Designing a nanobody against a bacterial coiled-coil protein

The target is a bacterial coiled-coil domain-containing protein, or possibly one domain of it. Its site is mostly helical and joins two stretches far apart in sequence, one of which includes a loop. The binder is a nanobody, numbered sequentially along its chain. Every structure here is predicted, and every verdict on binding is computed from those structures rather than measured.

Target sequence: MTTKEEFLTKAQTIIDTQQAKLEQLKEKVQDESGEALAEIKEAISNLEPKLEQAKAKVSEIADAADDKWKDLKETLEAGWEEASNQLEAGWNNLTDSIKSMFS

Starting nanobody: EVQLVESGGGLVQPGGSLRLSCTTSTSISSFWGVGWYRQAPGKQRELVASILVLDTLDYADSMKGRFTISRDNARNTVFLEMNNLTTEDTAVYYCNARRSPRSPGANSYWGQGTQVTVSS

In silico complex, binder last:
Amino acid sequence: MTTKEEFLTKAQTIIDTQQAKLEQLKEKVQDESGEALAEIKEAISNLEPKLEQAKAKVSEIADAADDKWKDLKETLEAGWEEASNQLEAGWNNLTDSIKSMFS
Amino acid sequence: EVQLVESGGGLVQPGGSLRLSCTTSTSISSFWGVGWYRQAPGKQRELVASILVLDTLDYADSMKGRFTISRDNARNTVFLEMNNLTTEDTAVYYCNARRSPRSPGANSYWGQGTQVTVSS
């Protein structure tokens, strides 16, 4: 990622893809009751705030003035990297929960 | 009513390859998972590979690297590509689809099975 615009496009694509997958899964889960889905519902509830934090970091970067980008780039990218790592951990936990229910 | 039709089984020599197909009567995305199980004579039915929700792939440890599961949504078909087959892969292979991640039962559907025989 060499420019702010390139960074934002890539980050927003990741967020949009994950948001769509999450909404699809939530739709499947909302029609289910009982303890069988408790682990998946908990994994979803833990994932949602991590997705919101990632969105907030993209918004923070988008709001940064372009002439300040060079000075703020490392700080903003570190914030995104942290949010992205937490989001990836949340997705790994969710997929592990899915596998454990079908094995 | 859900129907699953397997095909592609047969006789093959050790080291050979086969591709199994499972065609579902409804969209693959309507299930929490679609996959393959096998049962050899005198043994319990065991997981081979499944495609779960969010395209999560689940392979039995012994199948890794030799078997590949994939899908074609337009044809409502799930494939199992089997390579480097050995006589220990001889079994009836069953397609399974689940509408719920809960234990198999009323929301779990099975095909009739397709025989795979690996013999010199």

Each design makes replacements in the nanobody and is compared with the reference, the best design so far. Initially that is the starting sequence.

The first design pairs W32F in CDR1 with T56I in CDR2 and is predicted to be neutral. Trp32 lies against the target's Leu25, Lys28, Val29, Ile40 and Phe102, and the smaller ring gives up Val29 and Ile40. Ile56 adds target Thr95 and Ile98 to threonine's contact with Lys99, so a loss and a gain may cancel.

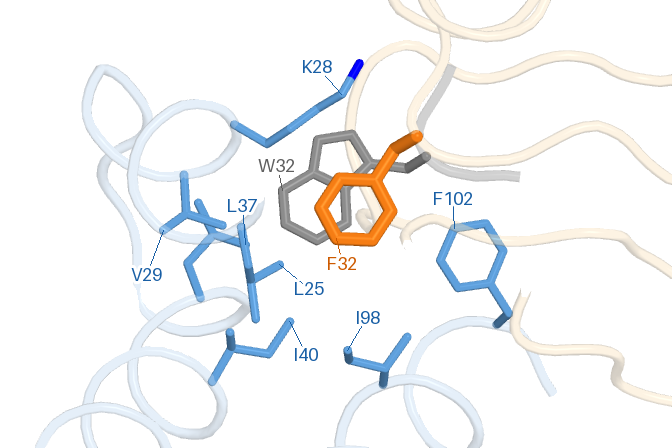
W32F near target Leu25, Lys28, Val29, Ile40 and Phe102, with the old side chain gray, the new one orange and the target blue. In every panel, a dashed line is a polar contact in that particular model; only those that persist from model to model count as bonds in the text.

S29R in CDR1 with D58N in CDR2 ranks about level with the reference. Position 29 hydrogen-bonds to target Lys28 through its backbone, which arginine does just as serine did. Asn58 only grazes target Lys99, where aspartate rested against it, at little apparent cost.

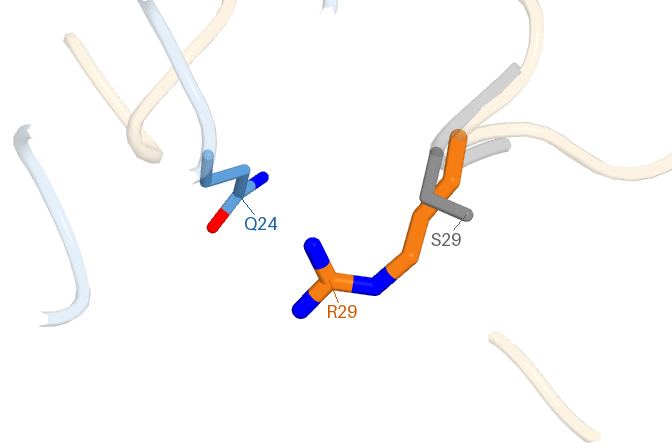
S29R beside target Gln24.

Combining L52G in CDR2 with R102E in CDR3 comes out far behind in the prediction, with no reliable pose. Glycine removes a side chain that covered target Ile98, Lys99 and Phe102. Glutamate puts a negative charge where Arg102 formed a salt bridge with target Glu32. Either could be responsible.

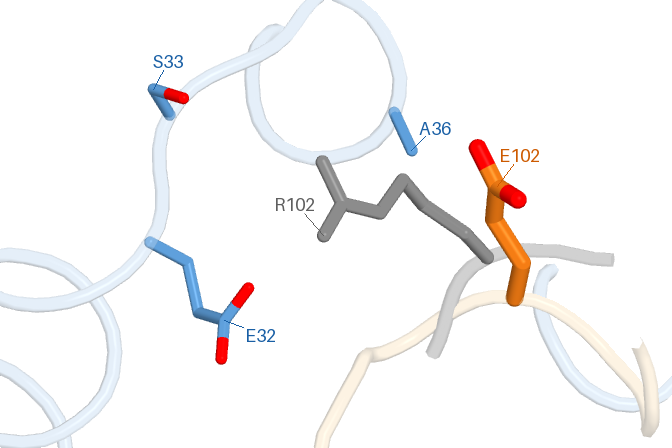
R102E with target Glu32, Ser33 and Ala36.

F31D in CDR1 with T56L ranks lower. Phe31 only brushed target Lys28, and Thr56 rested on Lys99. The variant has no dependable placement, so contacts cannot explain the result.

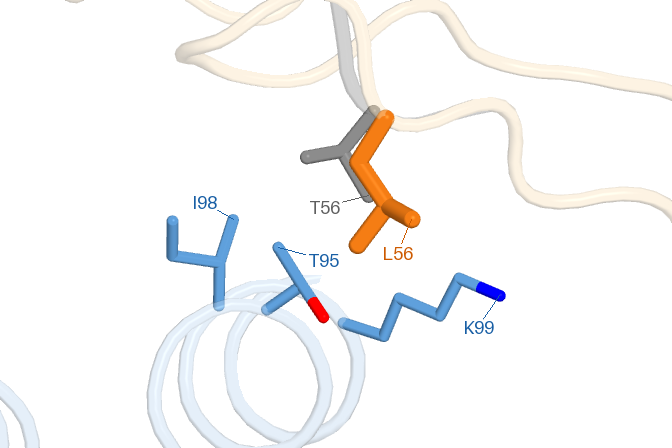
T56L, laid onto the reference's pose, near target Thr95, Ile98 and Lys99.

Two CDR2 replacements, L52V and L57V, are together predicted to be deleterious. The shorter Val52 keeps target Ile98 and Phe102 but no longer reaches Lys99, and the binder's Trp32 loses Phe102. Position 57 skims Lys99 either way, making position 52 the likelier cause.

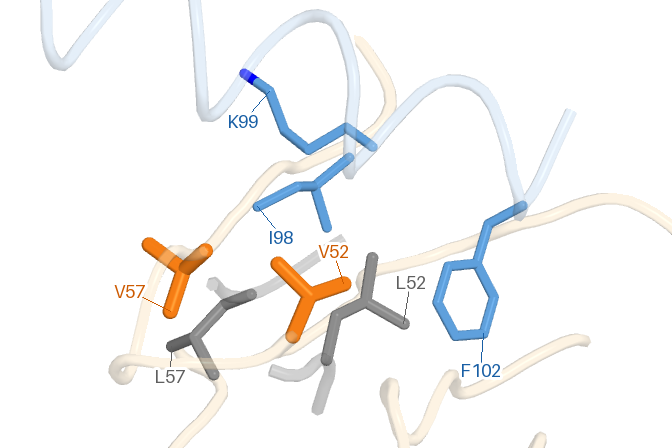
L52V and L57V facing target Ile98, Lys99 and Phe102.

T56I with S108D in CDR3 comes out ahead in the prediction and becomes the reference, so both replacements carry forward. Ile56 again spans target Thr95, Ile98 and Lys99, a largely nonpolar surface that suits it, and the binder's Leu54 gains Gln24. Position 108 makes no steady contact before or after, which points to isoleucine without isolating it.

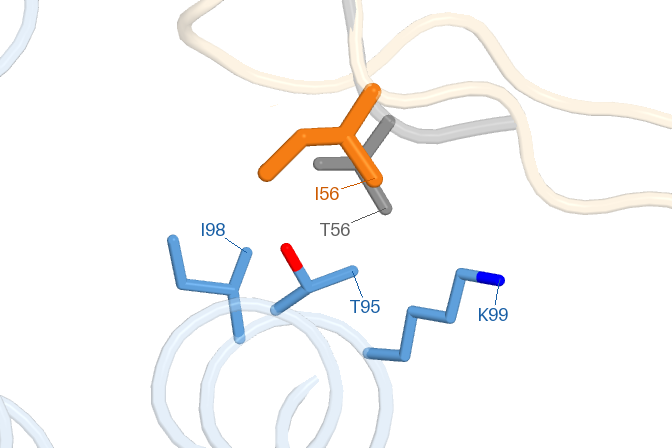
T56I against target Thr95, Ile98 and Lys99.

With L52I and, in CDR3, P101W, the next design is expected to be a weaker binder. Trp101 extends proline's contacts with target Leu37 and Met101 to Glu32, Ala36 and Phe102. Ile52, however, retains only Phe102, and losing Ile98 and Lys99 may outweigh the larger ring's gains.

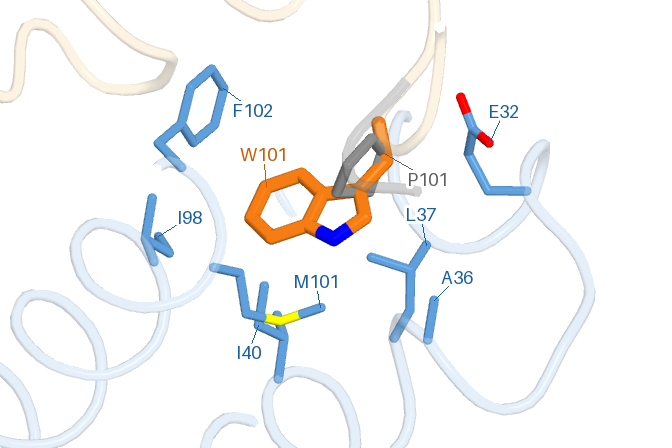
P101W among target Glu32, Ala36, Leu37, Met101 and Phe102.

I56L with R98Q in CDR3 ranks lower. Leu56 holds target Thr95 and Ile98 but lets go of Lys99, as does the binder's Asp58. Gln98 still touches target Phe102 but lacks arginine's hydrogen bond to the Met101 backbone. Both losses could contribute.

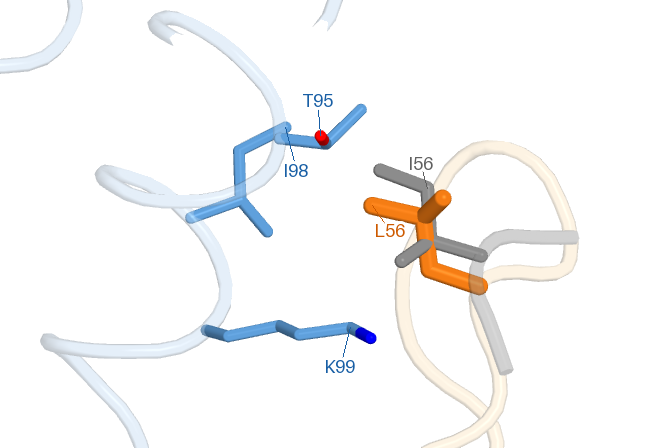
I56L alongside target Thr95, Ile98 and Lys99.

W32Q with I56S is predicted to be strongly deleterious, and no trustworthy pose emerges. In the reference, Trp32 covers a broad patch including target Leu25, Val29, Leu37, Ile40 and Phe102, while Ile56 covers Ile98. Smaller, polar side chains probably leave these hydrophobic surfaces without partners.

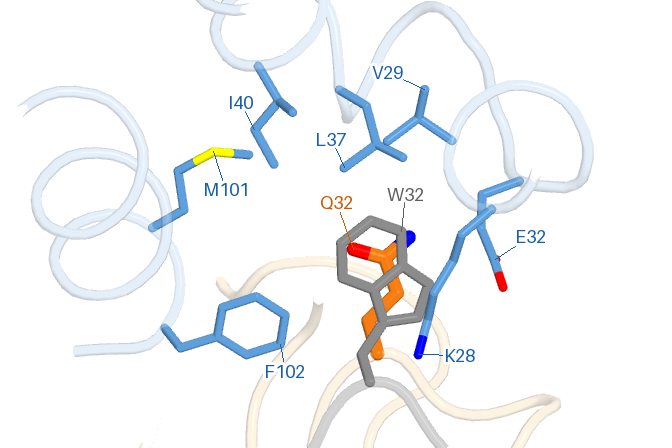
W32Q near target Val29, Leu37, Ile40 and Phe102.

The design carrying S29T and I56N falls behind in the prediction. Thr29 preserves the backbone bond to target Lys28. Asn56 hydrogen-bonds to target Thr95 but abandons Ile98 and Lys99, suggesting that one polar bond does not repay the lost packing.

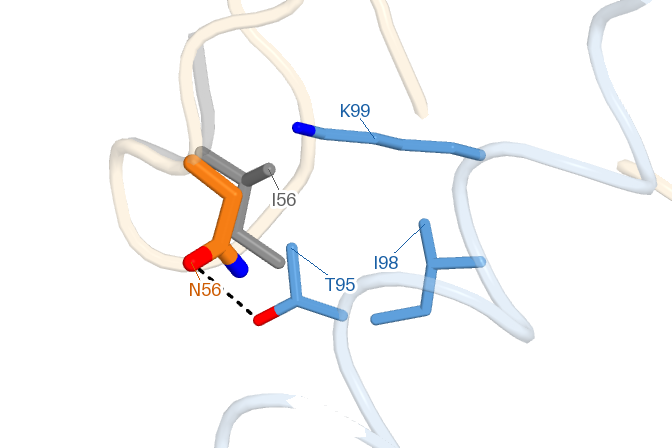
I56N with target Thr95, Ile98 and Lys99.

L52Y with S100R in CDR3 leaves the ranking essentially unchanged, and the reference stays. Tyrosine maintains leucine's contacts with target Ile98, Lys99 and Phe102, so an aromatic ring can apparently fit here. Arg100 forms a salt bridge with target Glu32, which serine scarcely reached, yet the pair brings no net gain.

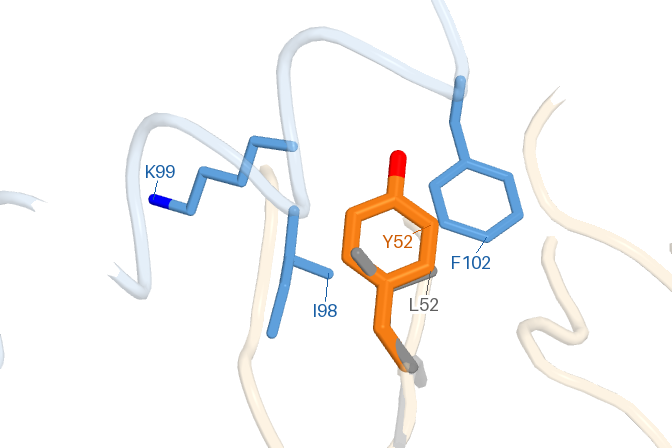
L52Y against target Ile98, Lys99 and Phe102.

A weaker binder is expected from L54Y and D58E, both in CDR2. Leu54 nestles among target Lys21, Gln24, Leu25 and Trp91, whereas tyrosine merely grazes Lys21 and Leu25, perhaps because it is too bulky. Glu58 stays on target Lys99, though the binder's Leu57 loses a backbone hydrogen bond to that lysine.

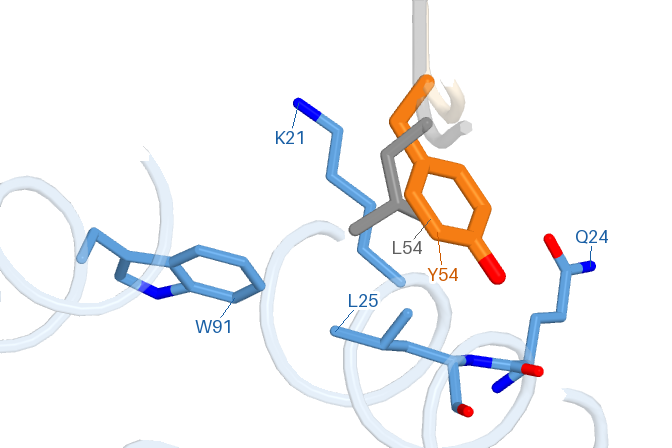
L54Y near target Lys21, Gln24, Leu25 and Trp91.

L52W with its neighbor V53I ranks lower. Ile53 keeps valine's contacts with target Lys28 and Ile98, but Trp52 touches only Phe102. The binder's Leu54 also loses Leu25 and Ile56 loses Ile98, as though the added bulk displaces the loop.

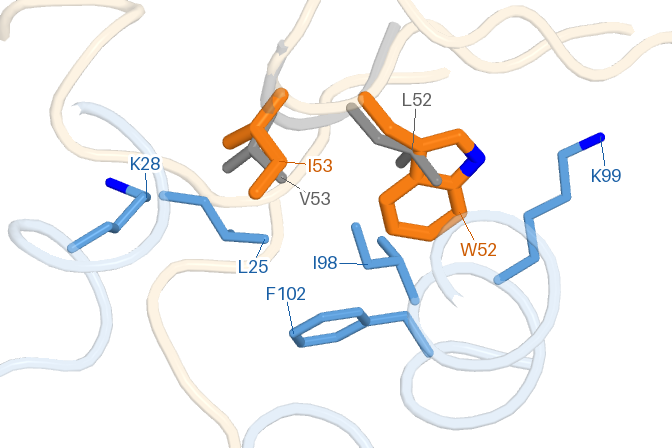
L52W and V53I with target Leu25, Lys28, Ile98, Lys99 and Phe102.

S50N in CDR2 with P101W is predicted to be beneficial, and both pass into the new reference. Asn50 just brushes target Phe102, where serine had no steady contact. Trp101 adds target Glu32 and Phe102 to proline's Leu37 and Met101. Unlike proline, it has a backbone NH to donate, and its backbone now bonds to Glu32. The binder's Arg102 gains a backbone bond to Glu32 too, and Ser30 gains one to Lys28. The earlier setback with Trp101 may therefore reflect its partner, L52I.

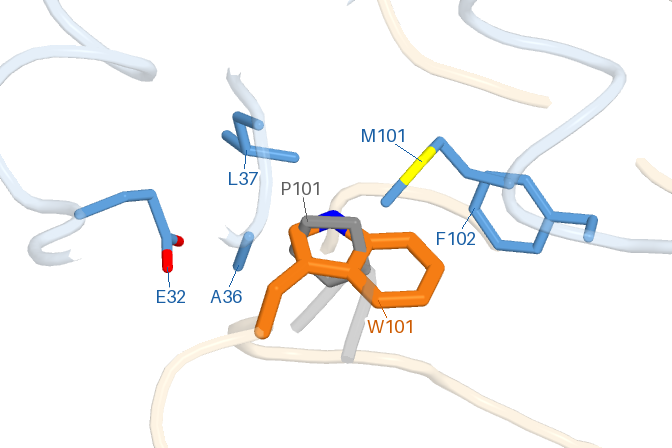
P101W with target Glu32, Ala36, Leu37, Met101 and Phe102.

W32F with the reversion W101P ranks far lower. Phe32 picks up target Phe102 but loses Leu25, Leu37 and Glu32, to which tryptophan was hydrogen-bonded. Pro101 also loses Glu32, and the backbone bonds from the binder's Ser30 and Arg102 vanish. The two tryptophans seem to support a shared network.

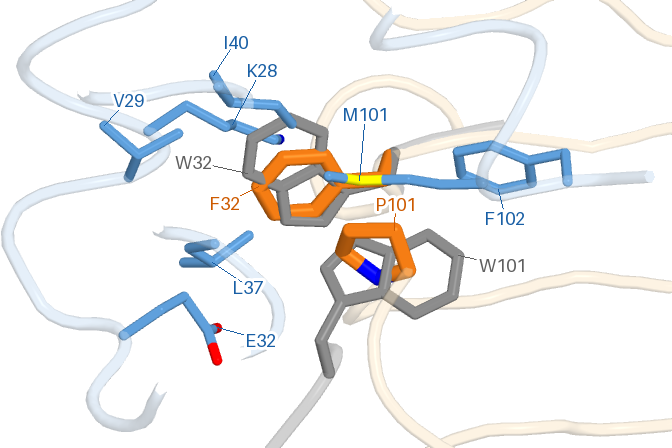
W32F and W101P around target Lys28, Val29, Glu32, Leu37, Met101 and Phe102.

L52I with D58I comes out far behind in the prediction. Once more, isoleucine at 52 misses target Lys99. Ile58 touches that lysine but offers it no opposite charge, and the binder's Arg102 loses its backbone bond to Glu32. These modest changes only partly explain so large a drop.

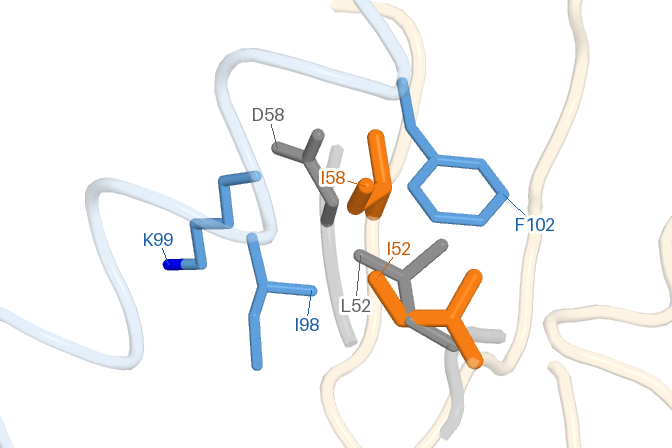
L52I and D58I facing target Ile98, Lys99 and Phe102.

In CDR3, R99N with S100Y is predicted to be deleterious. Asn99 loses arginine's marginal contact with target Glu32. Tyr100 trades serine's hydrogen bond to Glu32 for packing and a hydrogen bond at target Met101. The binder's Trp101 loses Leu37, Met101 and its backbone bond, so tyrosine may be crowding it out.

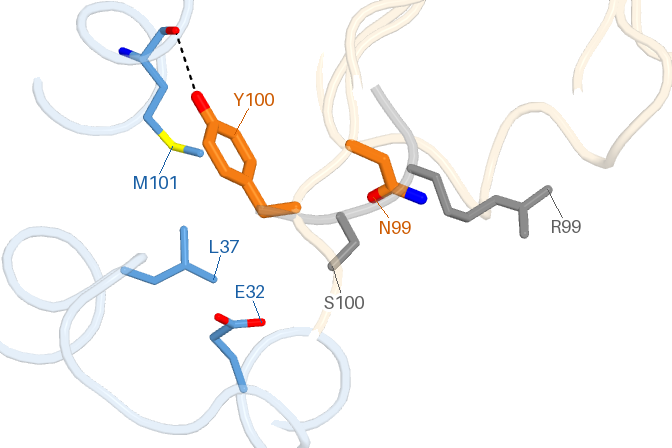
R99N and S100Y near target Glu32, Leu37 and Met101.

W32R with L54G is expected to give a much weaker binder. Arg32 forms a salt bridge with target Glu32, but sits near the like charge of Lys28 and surrenders Leu25, Val29 and Leu37. Gly54 loses target Gln24 and Trp91 and hardly reaches Lys21. The salt bridge appears unable to offset so much lost packing.

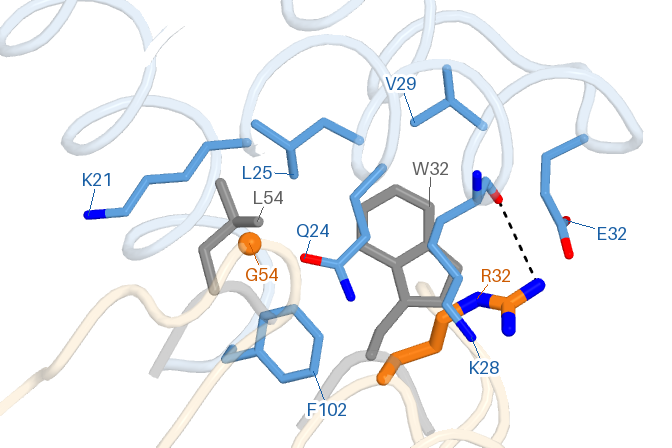
W32R and L54G with target Lys21, Gln24, Leu25, Lys28, Val29, Glu32 and Phe102.

The best design overall carries S50N, T56I, P101W and S108D. It ranks far higher than the start, and its predicted interface is moderately confident.

Final nanobody: EVQLVESGGGLVQPGGSLRLSCTTSTSISSFWGVGWYRQAPGKQRELVANILVLDILDYADSMKGRFTISRDNARNTVFLEMNNLTTEDTAVYYCNARRSWRSPGANDYWGQGTQVTVSS

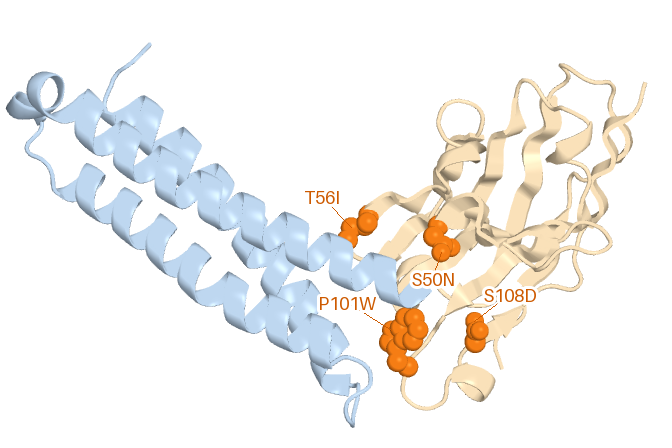
The final complex, with the target pale blue, the binder pale orange and side chains that differ from the start as orange spheres.

For this target, the predictions favor broad hydrophobic packing edged by hydrogen bonds. Tryptophan at binder position 32 covers target Leu25, Val29 and Leu37, and another at 101 covers Leu37, Met101 and Phe102, with both bonding to Glu32. CDR2 does best with closely fitting aliphatic side chains: Leu52 across target Ile98, Lys99 and Phe102 (tyrosine appears tolerated), Leu54 against Trp91, and Ile56 across Thr95, Ile98 and Lys99. Around this core, the preferred design keeps binder Asp58 by Lys99, Arg98 on Phe102, and Ser100 and Arg102 by Glu32.

Although the replacements came in pairs, the predictions argue against small or polar residues at 32, 54 and 56, valine, isoleucine, glycine or tryptophan at 52, tyrosine at 54 or 100, and a negative charge at 102. They also discourage trading hydrophobic coverage for a single hydrogen bond or salt bridge.